Biochemist: The target is the sugar-specific transcriptional regulator TrmB from Planctomycetia, possibly just one domain of it, and the binder is a nanobody.

Target: MKKSSKNKRGSGSGRVRDGKQQGKDAMRDAKSGTAVSPATDSGNRWTFLTNHAHVLIVLHREPSIVLREVALKVGITERAVQRIIQDLEEEGFVKREKIGRRNHYEVLTDQPLRHAIEKHKSIGDLLNLVSE

Starting nanobody: QVQLVESGGGLVQSGDSLRLSCTASGRSIRYYWMGWYRQAPGKRRELVADISRRGSADYADSVKGRFTISRDNTKDTVYLQMNSLKPEDTAVYYCNARDLSIDRDYWGKGTQVTVSS

A model of the two together, with the target as the first chain:
Amino acid sequence: MKKSSKNKRGSGSGRVRDGKQQGKDAMRDAKSGTAVSPATDSGNRWTFLTNHAHVLIVLHREPSIVLREVALKVGITERAVQRIIQDLEEEGFVKREKIGRRNHYEVLTDQPLRHAIEKHKSIGDLLNLVSE
Amino acid sequence: QVQLVESGGGLVQSGDSLRLSCTASGRSIRYYWMGWYRQAPGKRRELVADISRRGSADYADSVKGRFTISRDNTKDTVYLQMNSLKPEDTAVYYCNARDLSIDRDYWGKGTQVTVSS
């Protein structure tokens, strides 16, 4: 079964002809995108929550998930996931601990949301709102 | 939306240093991961370095130890100090601002760096 989240990824490698340009998969008028990161569904339509919120939700639900699976669920590249997790760690929303060959993530639910409109609520309030 | 303008490119000799600057307008760079990418003829555009909003930098293996990315949020400017330049560093260098929260990239028009042997 083919994954649909990043179909444009498997493109033109090994071709070093003149017609092969771009150092990156961002520009593919014929098929390849300009940006290597596929937009989430919000690339063509918006969502109420950002990718940081989506990553938090996934990590909270599956604390030992591998990054490839986070990327599939959120609809962004693994590199984007790594950078988002770094943002979340640096700002005190997530801790990461290595257990064996896997990371284990802890979401810090007591932290307030960041925007002035929403700072009276916590990460835990957000996660409860969207729990299944 | 942010607009990015690079400067500082040029022709230099192998072993020389060069400093690129990227100045943003329209929105503060504090909201973005900032980065430098490069594209040599016939090659894909590749990441050279990027820097988190809080200043944590990461580098491509080919430039580690020679290049330094930095940002000055008060001047809305990001820099790439390039030391010990090699002919292999010849490329158009692009400034990038990435809004990870919505998976959006903004690009400058690029500046040419040419390193002759």
């Amino acid at each position: 079964m083919k994954k649909s989240s990043k179909n444009k990824r498997g493109s033109g490698s090994g071709r070093v002809r003149d017609g092969k340009q771009q150092g990156k998969d961002a520009m593919r008028d014929a098929k390849s995108g300009t940006a290597v990161s596929p937009a989430t569904d919000s690339g063509n339509r918006w969502t109420f929550l950002t990718n940081h919120a989506h990553v938090l939700i996934v990590l909270h639900r599956e604390p030992s998930i591998v990054l490839r699976e986070v990327a599939l669920k959120v609809g962004i590249t693994e590199r984007a996931v790594q950078r988002i997790i770094q943002d979340l760690e640096e700002e005190g929303f997530v801790k990461r601990e290595k257990i064996g060959r896997r990371n284990h993530y802890e979401v810090l639910t007591d932290q307030p949301l960041r925007h002035a409109i929403e700072k009276h609520k916590s990460i835990g309030d957000l996660l409860n709102l969207v729990s299944e | 939306q942010v607009q990015l303008v690079e400067s500082g490119g040029g022709l230099v000799q192998s072993g020389d240093s060069l400093r690129l600057s990227c100045t943003a307008s329209g929105r503060s760079i504090r909201y973005y991961w900032m980065g430098w990418y490069r594209q040599a003829p016939g090659k894909r555009r590749e990441l050279v370095a990027d820097i988190s909003r809080r200043g944590s930098a990461d580098y491509a293996d080919s430039v580690k130890g020679r290049f330094t990315i930095s940002r000055d949020n008060t001047k809305d400017t990001v820099y790439l100090q390039m030391n010990s330049l090699k002919p292999e560093d010849t490329a158009v260098y692009y400034c990038n601002a990435r809004d990870l929260s919505i998976d959006r990239d903004y690009w400058g028009k690029g500046t040419q760096v040419t390193v002759s042997s």

How does the starting design sit?

Structural biologist: All structures and outcomes here are computer predictions, and none is confirmed by experiment. Numbering runs sequentially along each chain, without an antibody scheme.

The nanobody lies against a helical stretch of the target from Arg79 to Glu90. Its CDR1 residue Trp33 rests on the target's Arg83, Gln86 and Asp87. In CDR2, Asp50 forms salt bridges with the target's Arg79 and Arg83, and Arg53 forms one with its Asp87. In CDR3, Leu100 nestles against the target's Ala80, Arg83 and Ile84. Each trial is compared with the reference, the best design up to that point.

Biochemist: The first trial swaps the nanobody's Tyr59 to Arg, Arg98 to Asp and Ser101 to Met. What happens?

Structural biologist: It ranks higher and becomes the reference, carrying all three swaps forward. In CDR3, Arg98 has no lasting contact, whereas Asp98 forms a salt bridge with the target's Arg83. Met101 still leans on the target's Thr50 but lacks serine's backbone hydrogen bond to Asn51. Position 59 in CDR2 has no stable contact either way. As the pose shifts, the nanobody's Asp50 loses the target's Arg79, and Leu100 loses a backbone bond to the target's Asn51. The new charge pair plausibly helps, but no swap can be credited alone.

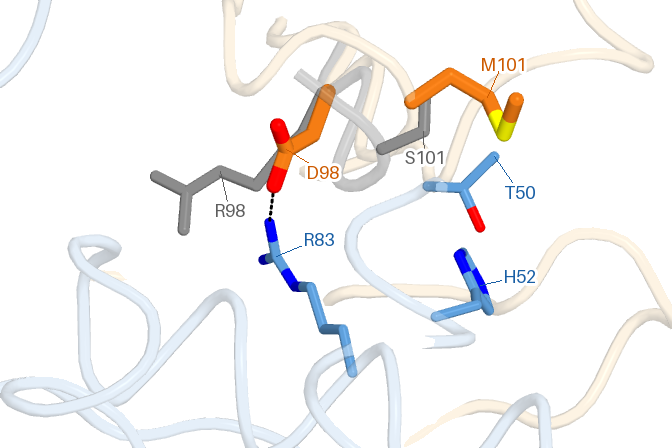
Arg98 to Asp and Ser101 to Met near the target's Thr50, His52 and Arg83, with old side chains gray, new ones orange and target residues blue. Only one of the repeated predictions is pictured each time, with dashes for its possible hydrogen bonds; a bond that most other predictions lack is treated as absent in the text.

Biochemist: What about Leu100 to Trp?

Structural biologist: That ranks far lower, and no reliable pose emerges. Leucine fits against the target's Ala80, Arg83 and Ile84, where a broad indole ring may be too bulky.

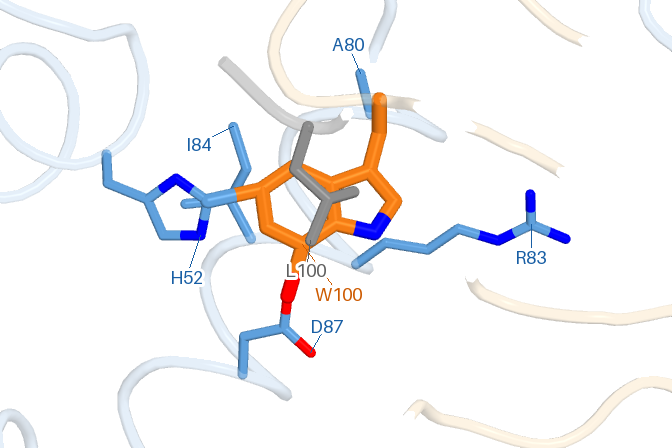
Leu100 to Trp, with the target's His52, Ala80, Arg83, Ile84 and Asp87.

Biochemist: And Arg53 to Ser, in CDR2?

Structural biologist: The design ranks far lower. In the reference, arginine pairs with the target's Asp87 and Glu91, despite lying near its positive Arg114. Serine holds on to nothing, and the pose changes. It probably lacks both the reach and the charge for that acidic patch.

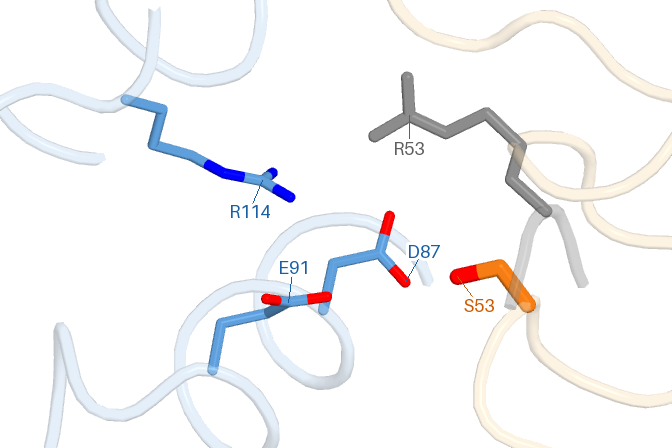
Arg53 to Ser, with the target's Asp87, Glu91 and Arg114.

Biochemist: How does Trp33 to Tyr fare?

Structural biologist: It ranks about level, so the reference stays. Tyrosine keeps the packing on the target's Arg83 and Gln86 but drops the hydrogen bond to Asp87. In the shifted pose, the nanobody's Arg54 comes off the target's Glu91, and Leu100 comes off the target's Ala80. An aromatic face may matter more here than that hydrogen bond.

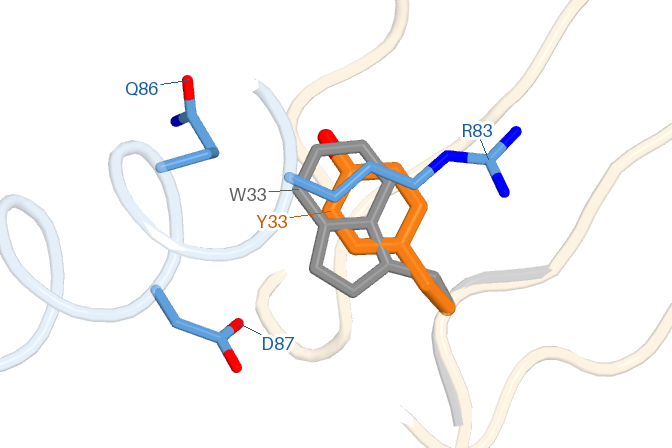
Trp33 to Tyr, with the target's Arg83, Gln86 and Asp87.

Biochemist: What does Asp58 to Thr do?

Structural biologist: The ranking hardly moves, and the swap is not kept. Neither side chain at this CDR2 position has a persistent contact, which may explain the tolerance. The pose shifts, and the nanobody's Ser56 trades its hydrogen bond with the target's Gln86 for one with Glu90.

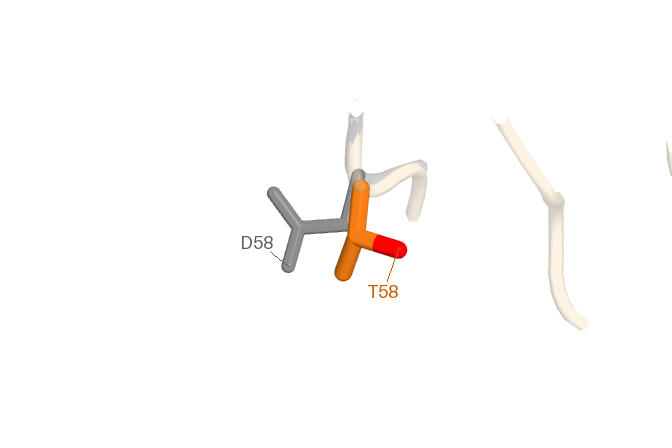
Asp58 to Thr, with no target residue near enough to be drawn.

Biochemist: Suppose Arg53 goes to Tyr.

Structural biologist: Then the design ranks lower. In an altered pose, tyrosine lies against the target's Asp87, but the salt bridges to Asp87 and Glu91 are gone. A neutral ring seems only a partial substitute for a positive charge.

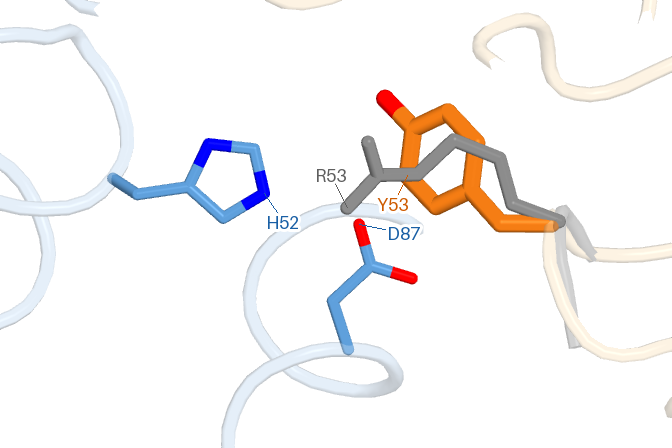
Arg53 to Tyr, with the target's His52 and Asp87.

Biochemist: What comes of Trp33 to His?

Structural biologist: It ranks far lower, with no dependable placement on the target. Histidine is aromatic, but smaller and more polar than tryptophan or tyrosine, so it may cover the target's Arg83 and Gln86 too poorly.

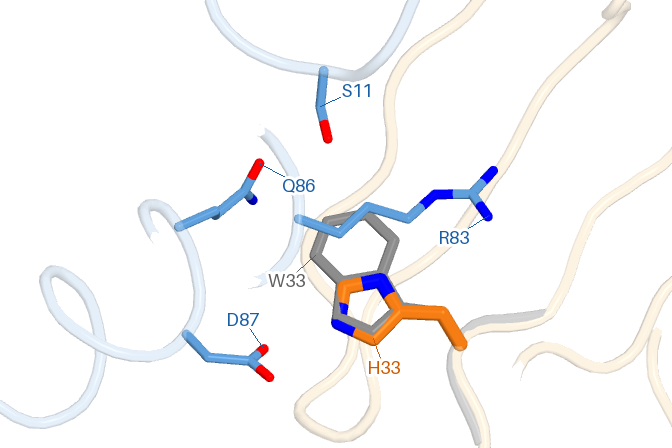
Trp33 to His, overlaid on the reference pose with the target's Arg83, Gln86 and Asp87.

Biochemist: And Asp50 to Gly?

Structural biologist: This one ranks far lower. The aspartate's salt bridge to the target's Arg83 disappears, glycine makes no lasting contact, and the nanobody sits differently. Its Asp98 apparently cannot make up for the missing carboxylate.

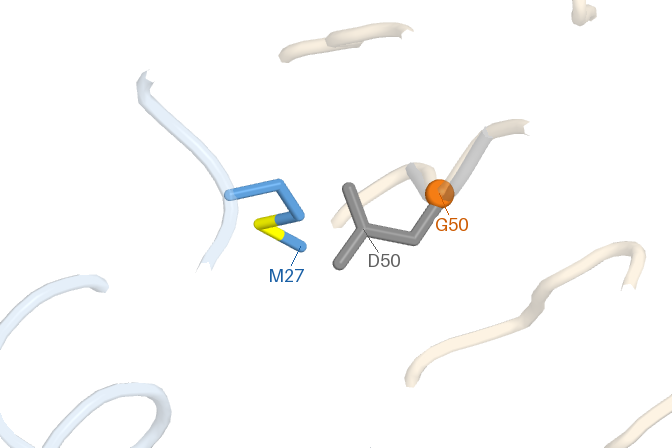
Asp50 to Gly, with the target's Met27.

Biochemist: How about Leu100 to Lys?

Structural biologist: Lysine ranks far lower, and the pose becomes uncertain. It would bring a positive charge to the target's nonpolar Ala80 and Ile84, right beside its Arg83. Taken with the tryptophan result, this suggests a site suited to a nonpolar side chain of moderate size.

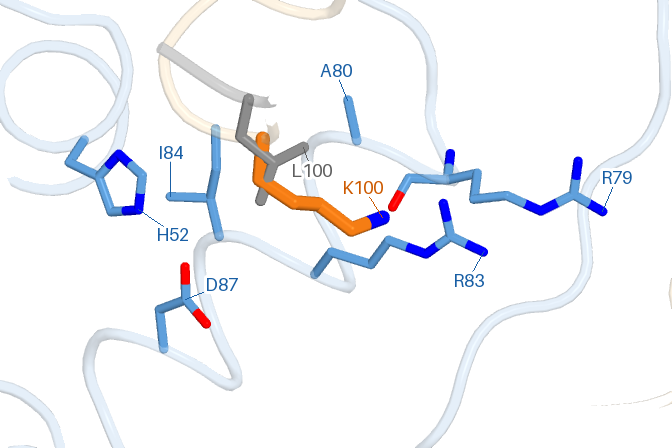
Leu100 to Lys, overlaid on the reference pose with the target's Ala80, Arg83 and Ile84.

Biochemist: What follows from Trp33 to Gln?

Structural biologist: The variant ranks far lower and has no trustworthy pose. Glutamine can donate a hydrogen bond, but has no ring to lay over the target's Arg83 and Gln86. Tryptophan, tyrosine, histidine and glutamine together point to a need for a large aromatic surface.

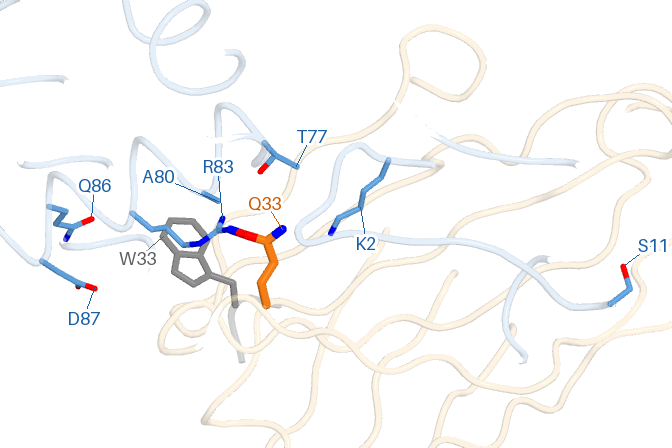
Trp33 to Gln, with the target's Arg83, Gln86 and Asp87.

Biochemist: In CDR3, what does Asp103 to Glu change?

Structural biologist: It ranks much the same, leaving the reference in place. Aspartate rests against the target's Ile76, while the longer glutamate hydrogen-bonds to its Asn51 in another pose. The charge is preserved, and the exchange of contacts looks roughly even.

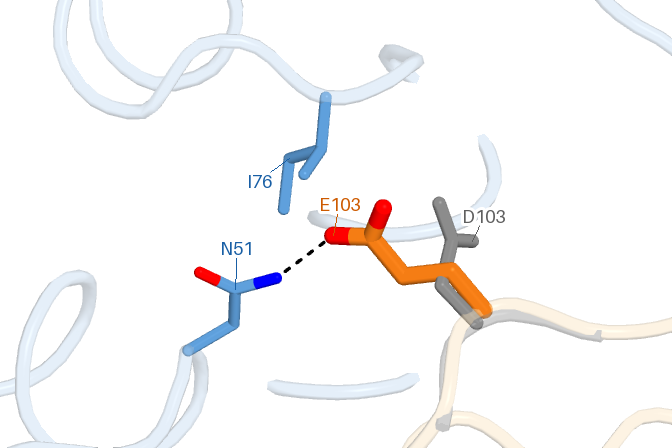
Asp103 to Glu, with the target's Asn51 and Ile76.

Biochemist: Take Arg54 to Val, Asp58 to Leu and Asp98 to Glu together.

Structural biologist: The combination ranks far lower, without a credible pose. In the reference, Arg54 in CDR2 hydrogen-bonds to the backbone of the target's Glu90 and leans on Glu91, and valine's side chain cannot make such a bond. Glutamate at 98 keeps the charge but may misalign the pairing with the target's Arg83. Asp58 has no stable contact to lose. The responsibility cannot be assigned to any one swap.

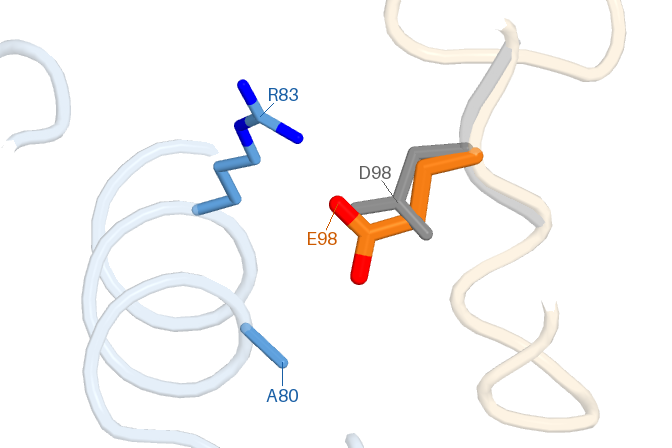
Asp98 to Glu, overlaid on the reference pose with the target's Ala80 and Arg83.

Biochemist: Where does Arg53 to Gln land?

Structural biologist: It ranks lower. The pose changes, and a hydrogen bond to the target's Asp87 replaces the salt bridges. Glutamine and tyrosine both still reach Asp87 and cost less than serine, so length probably helps, with positive charge helping further.

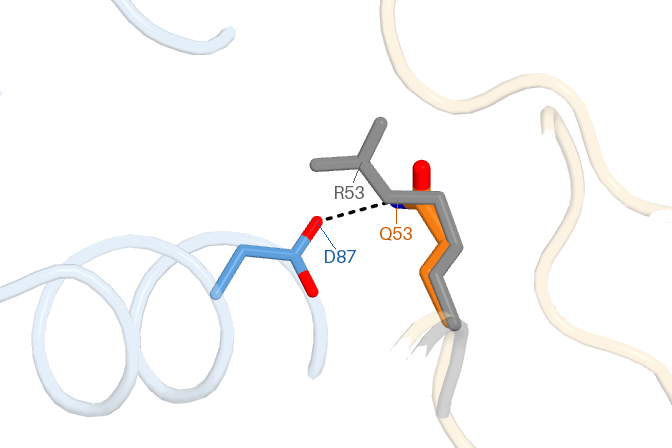
Arg53 to Gln, with the target's Asp87.

Biochemist: And Asp103 to His?

Structural biologist: Histidine ranks far lower. It touches the target's Ile76 just as aspartate does, though in a changed pose, so that contact does not explain the drop. The lost negative charge or the ring's shape could be responsible.

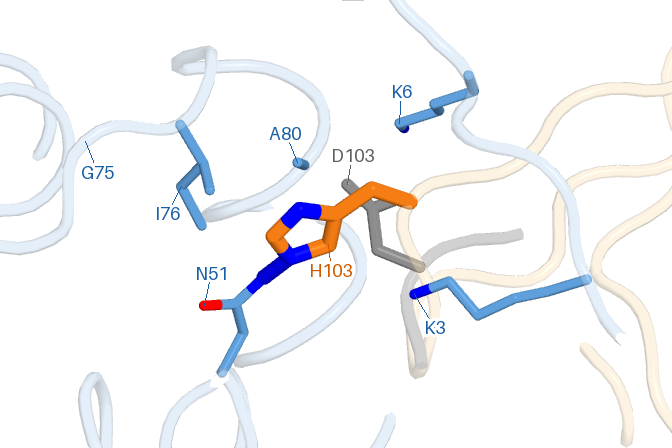
Asp103 to His, with the target's Asn51, Gly75, Ile76 and Ala80.

Biochemist: What about Ser56 to Lys, Asp98 to Tyr and Asp105 to Glu at once?

Structural biologist: Together they rank far lower, and the nanobody settles differently. Lys56 in CDR2 lies against the target's Gln86 without serine's hydrogen bond. Tyr98 only grazes the target's Ala80 and Arg83, giving up the salt bridge. In CDR3, Asp105 brushes the target's Lys31, while Glu105 has no consistent contact. The lost salt bridge is a plausible cause, but this trial cannot isolate it.

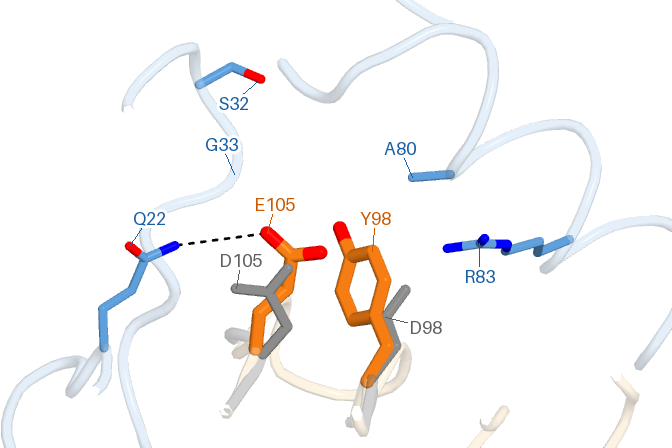
Asp105 to Glu and Asp98 to Tyr, with the target's Ser32, Gly33, Ala80 and Arg83.

Biochemist: And Asp105 to Glu by itself?

Structural biologist: Alone it ranks higher, and the new reference carries it. The glancing touch on the target's Lys31 becomes a hydrogen bond to that residue's backbone, perhaps thanks to the extra methylene. The pose shifts, and the gain comes even though the nanobody's Arg53 loses its salt bridge to the target's Asp87. The previous trial's drop therefore probably comes from the other swaps or their combination with this one.

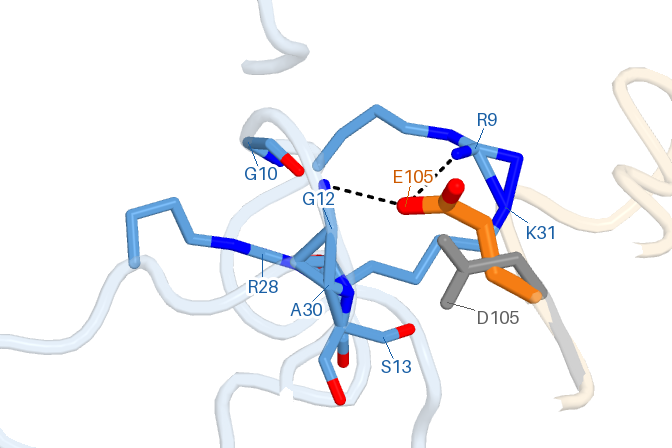
Asp105 to Glu, with the target's Arg28, Ala30 and Lys31.

Biochemist: How does Asp103 to Phe compare?

Structural biologist: It ranks far lower. In a different pose, phenylalanine spreads over the target's Ile76, Thr77 and Ala80, where aspartate meets only Ile76, so wider contact is no guarantee of a gain. Glutamate is tolerated and both rings are costly, which suggests a preference for an acidic or less bulky side chain.

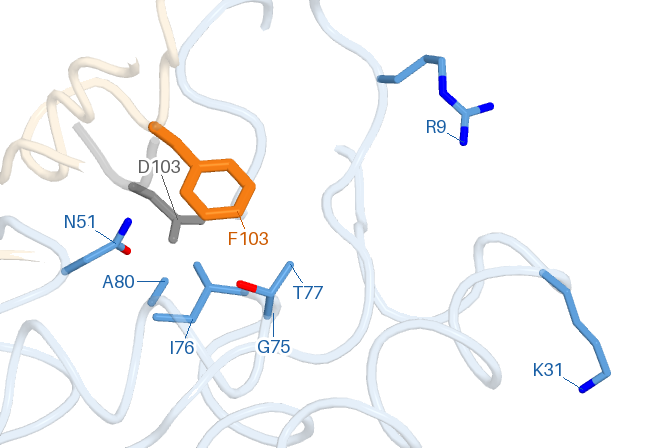
Asp103 to Phe, with the target's Ile76, Thr77 and Ala80.

Biochemist: What happens with Ser56 to Gly?

Structural biologist: The design ranks higher and becomes the reference. Serine's hydrogen bond to the target's Gln86 goes, and glycine just skims Gln86 and Glu90 in a new pose. Those contacts do not account for the gain, though glycine's small size and flexibility may let CDR2 settle more comfortably.

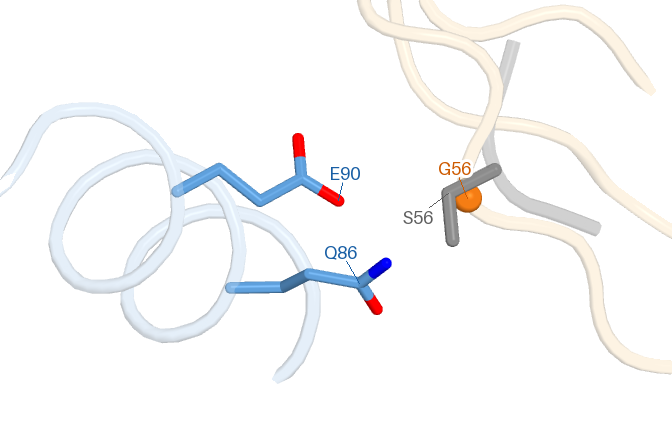
Ser56 to Gly, with the target's Gln86 and Glu90.

Biochemist: Which design is best overall?

Structural biologist: That one, which carries Ser56 to Gly, Tyr59 to Arg, Arg98 to Asp, Ser101 to Met and Asp105 to Glu. It ranks far higher than the start, and its interface is predicted with confidence.

Final nanobody: QVQLVESGGGLVQSGDSLRLSCTASGRSIRYYWMGWYRQAPGKRRELVADISRRGGADRADSVKGRFTISRDNTKDTVYLQMNSLKPEDTAVYYCNADDLMIDREYWGKGTQVTVSS

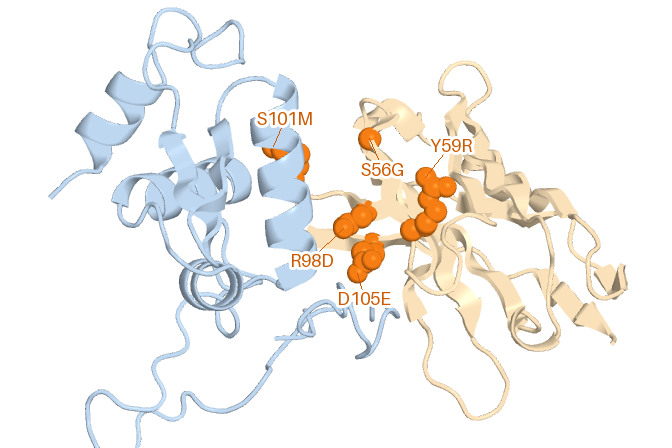
The whole final complex, with the target pale blue, the nanobody pale orange and side chains that differ from the start as orange spheres.

Biochemist: So what does this target want from a binder?

Structural biologist: The predictions favor a binder built around the target's Arg83. In the final design, the nanobody's Asp50 and Asp98 form salt bridges with it, framework Tyr37 hydrogen-bonds to it, and Trp33 and Leu100 lie against it. Position 33 does best with a large aromatic, tryptophan or tyrosine, and position 100 with leucine.

Along the same helix, the target's acidic residues suit long, positive side chains. The nanobody's Arg53 again pairs with the target's Asp87, its Arg54 pairs with Glu91, and its Ser52 hydrogen-bonds to Glu90. The nanobody also does best with glycine at 56, an acid at 103 and glutamate at 105, although Glu105's bond to the target's Lys31 is not evident in the final pose.

The predictions argue against histidine or glutamine at 33, removing the acid at 50, neutral replacements at 53, tryptophan or lysine at 100, and rings at 103. Positions 54, 59, 98 and 101 change only alongside other swaps, so their individual preferences are less certain.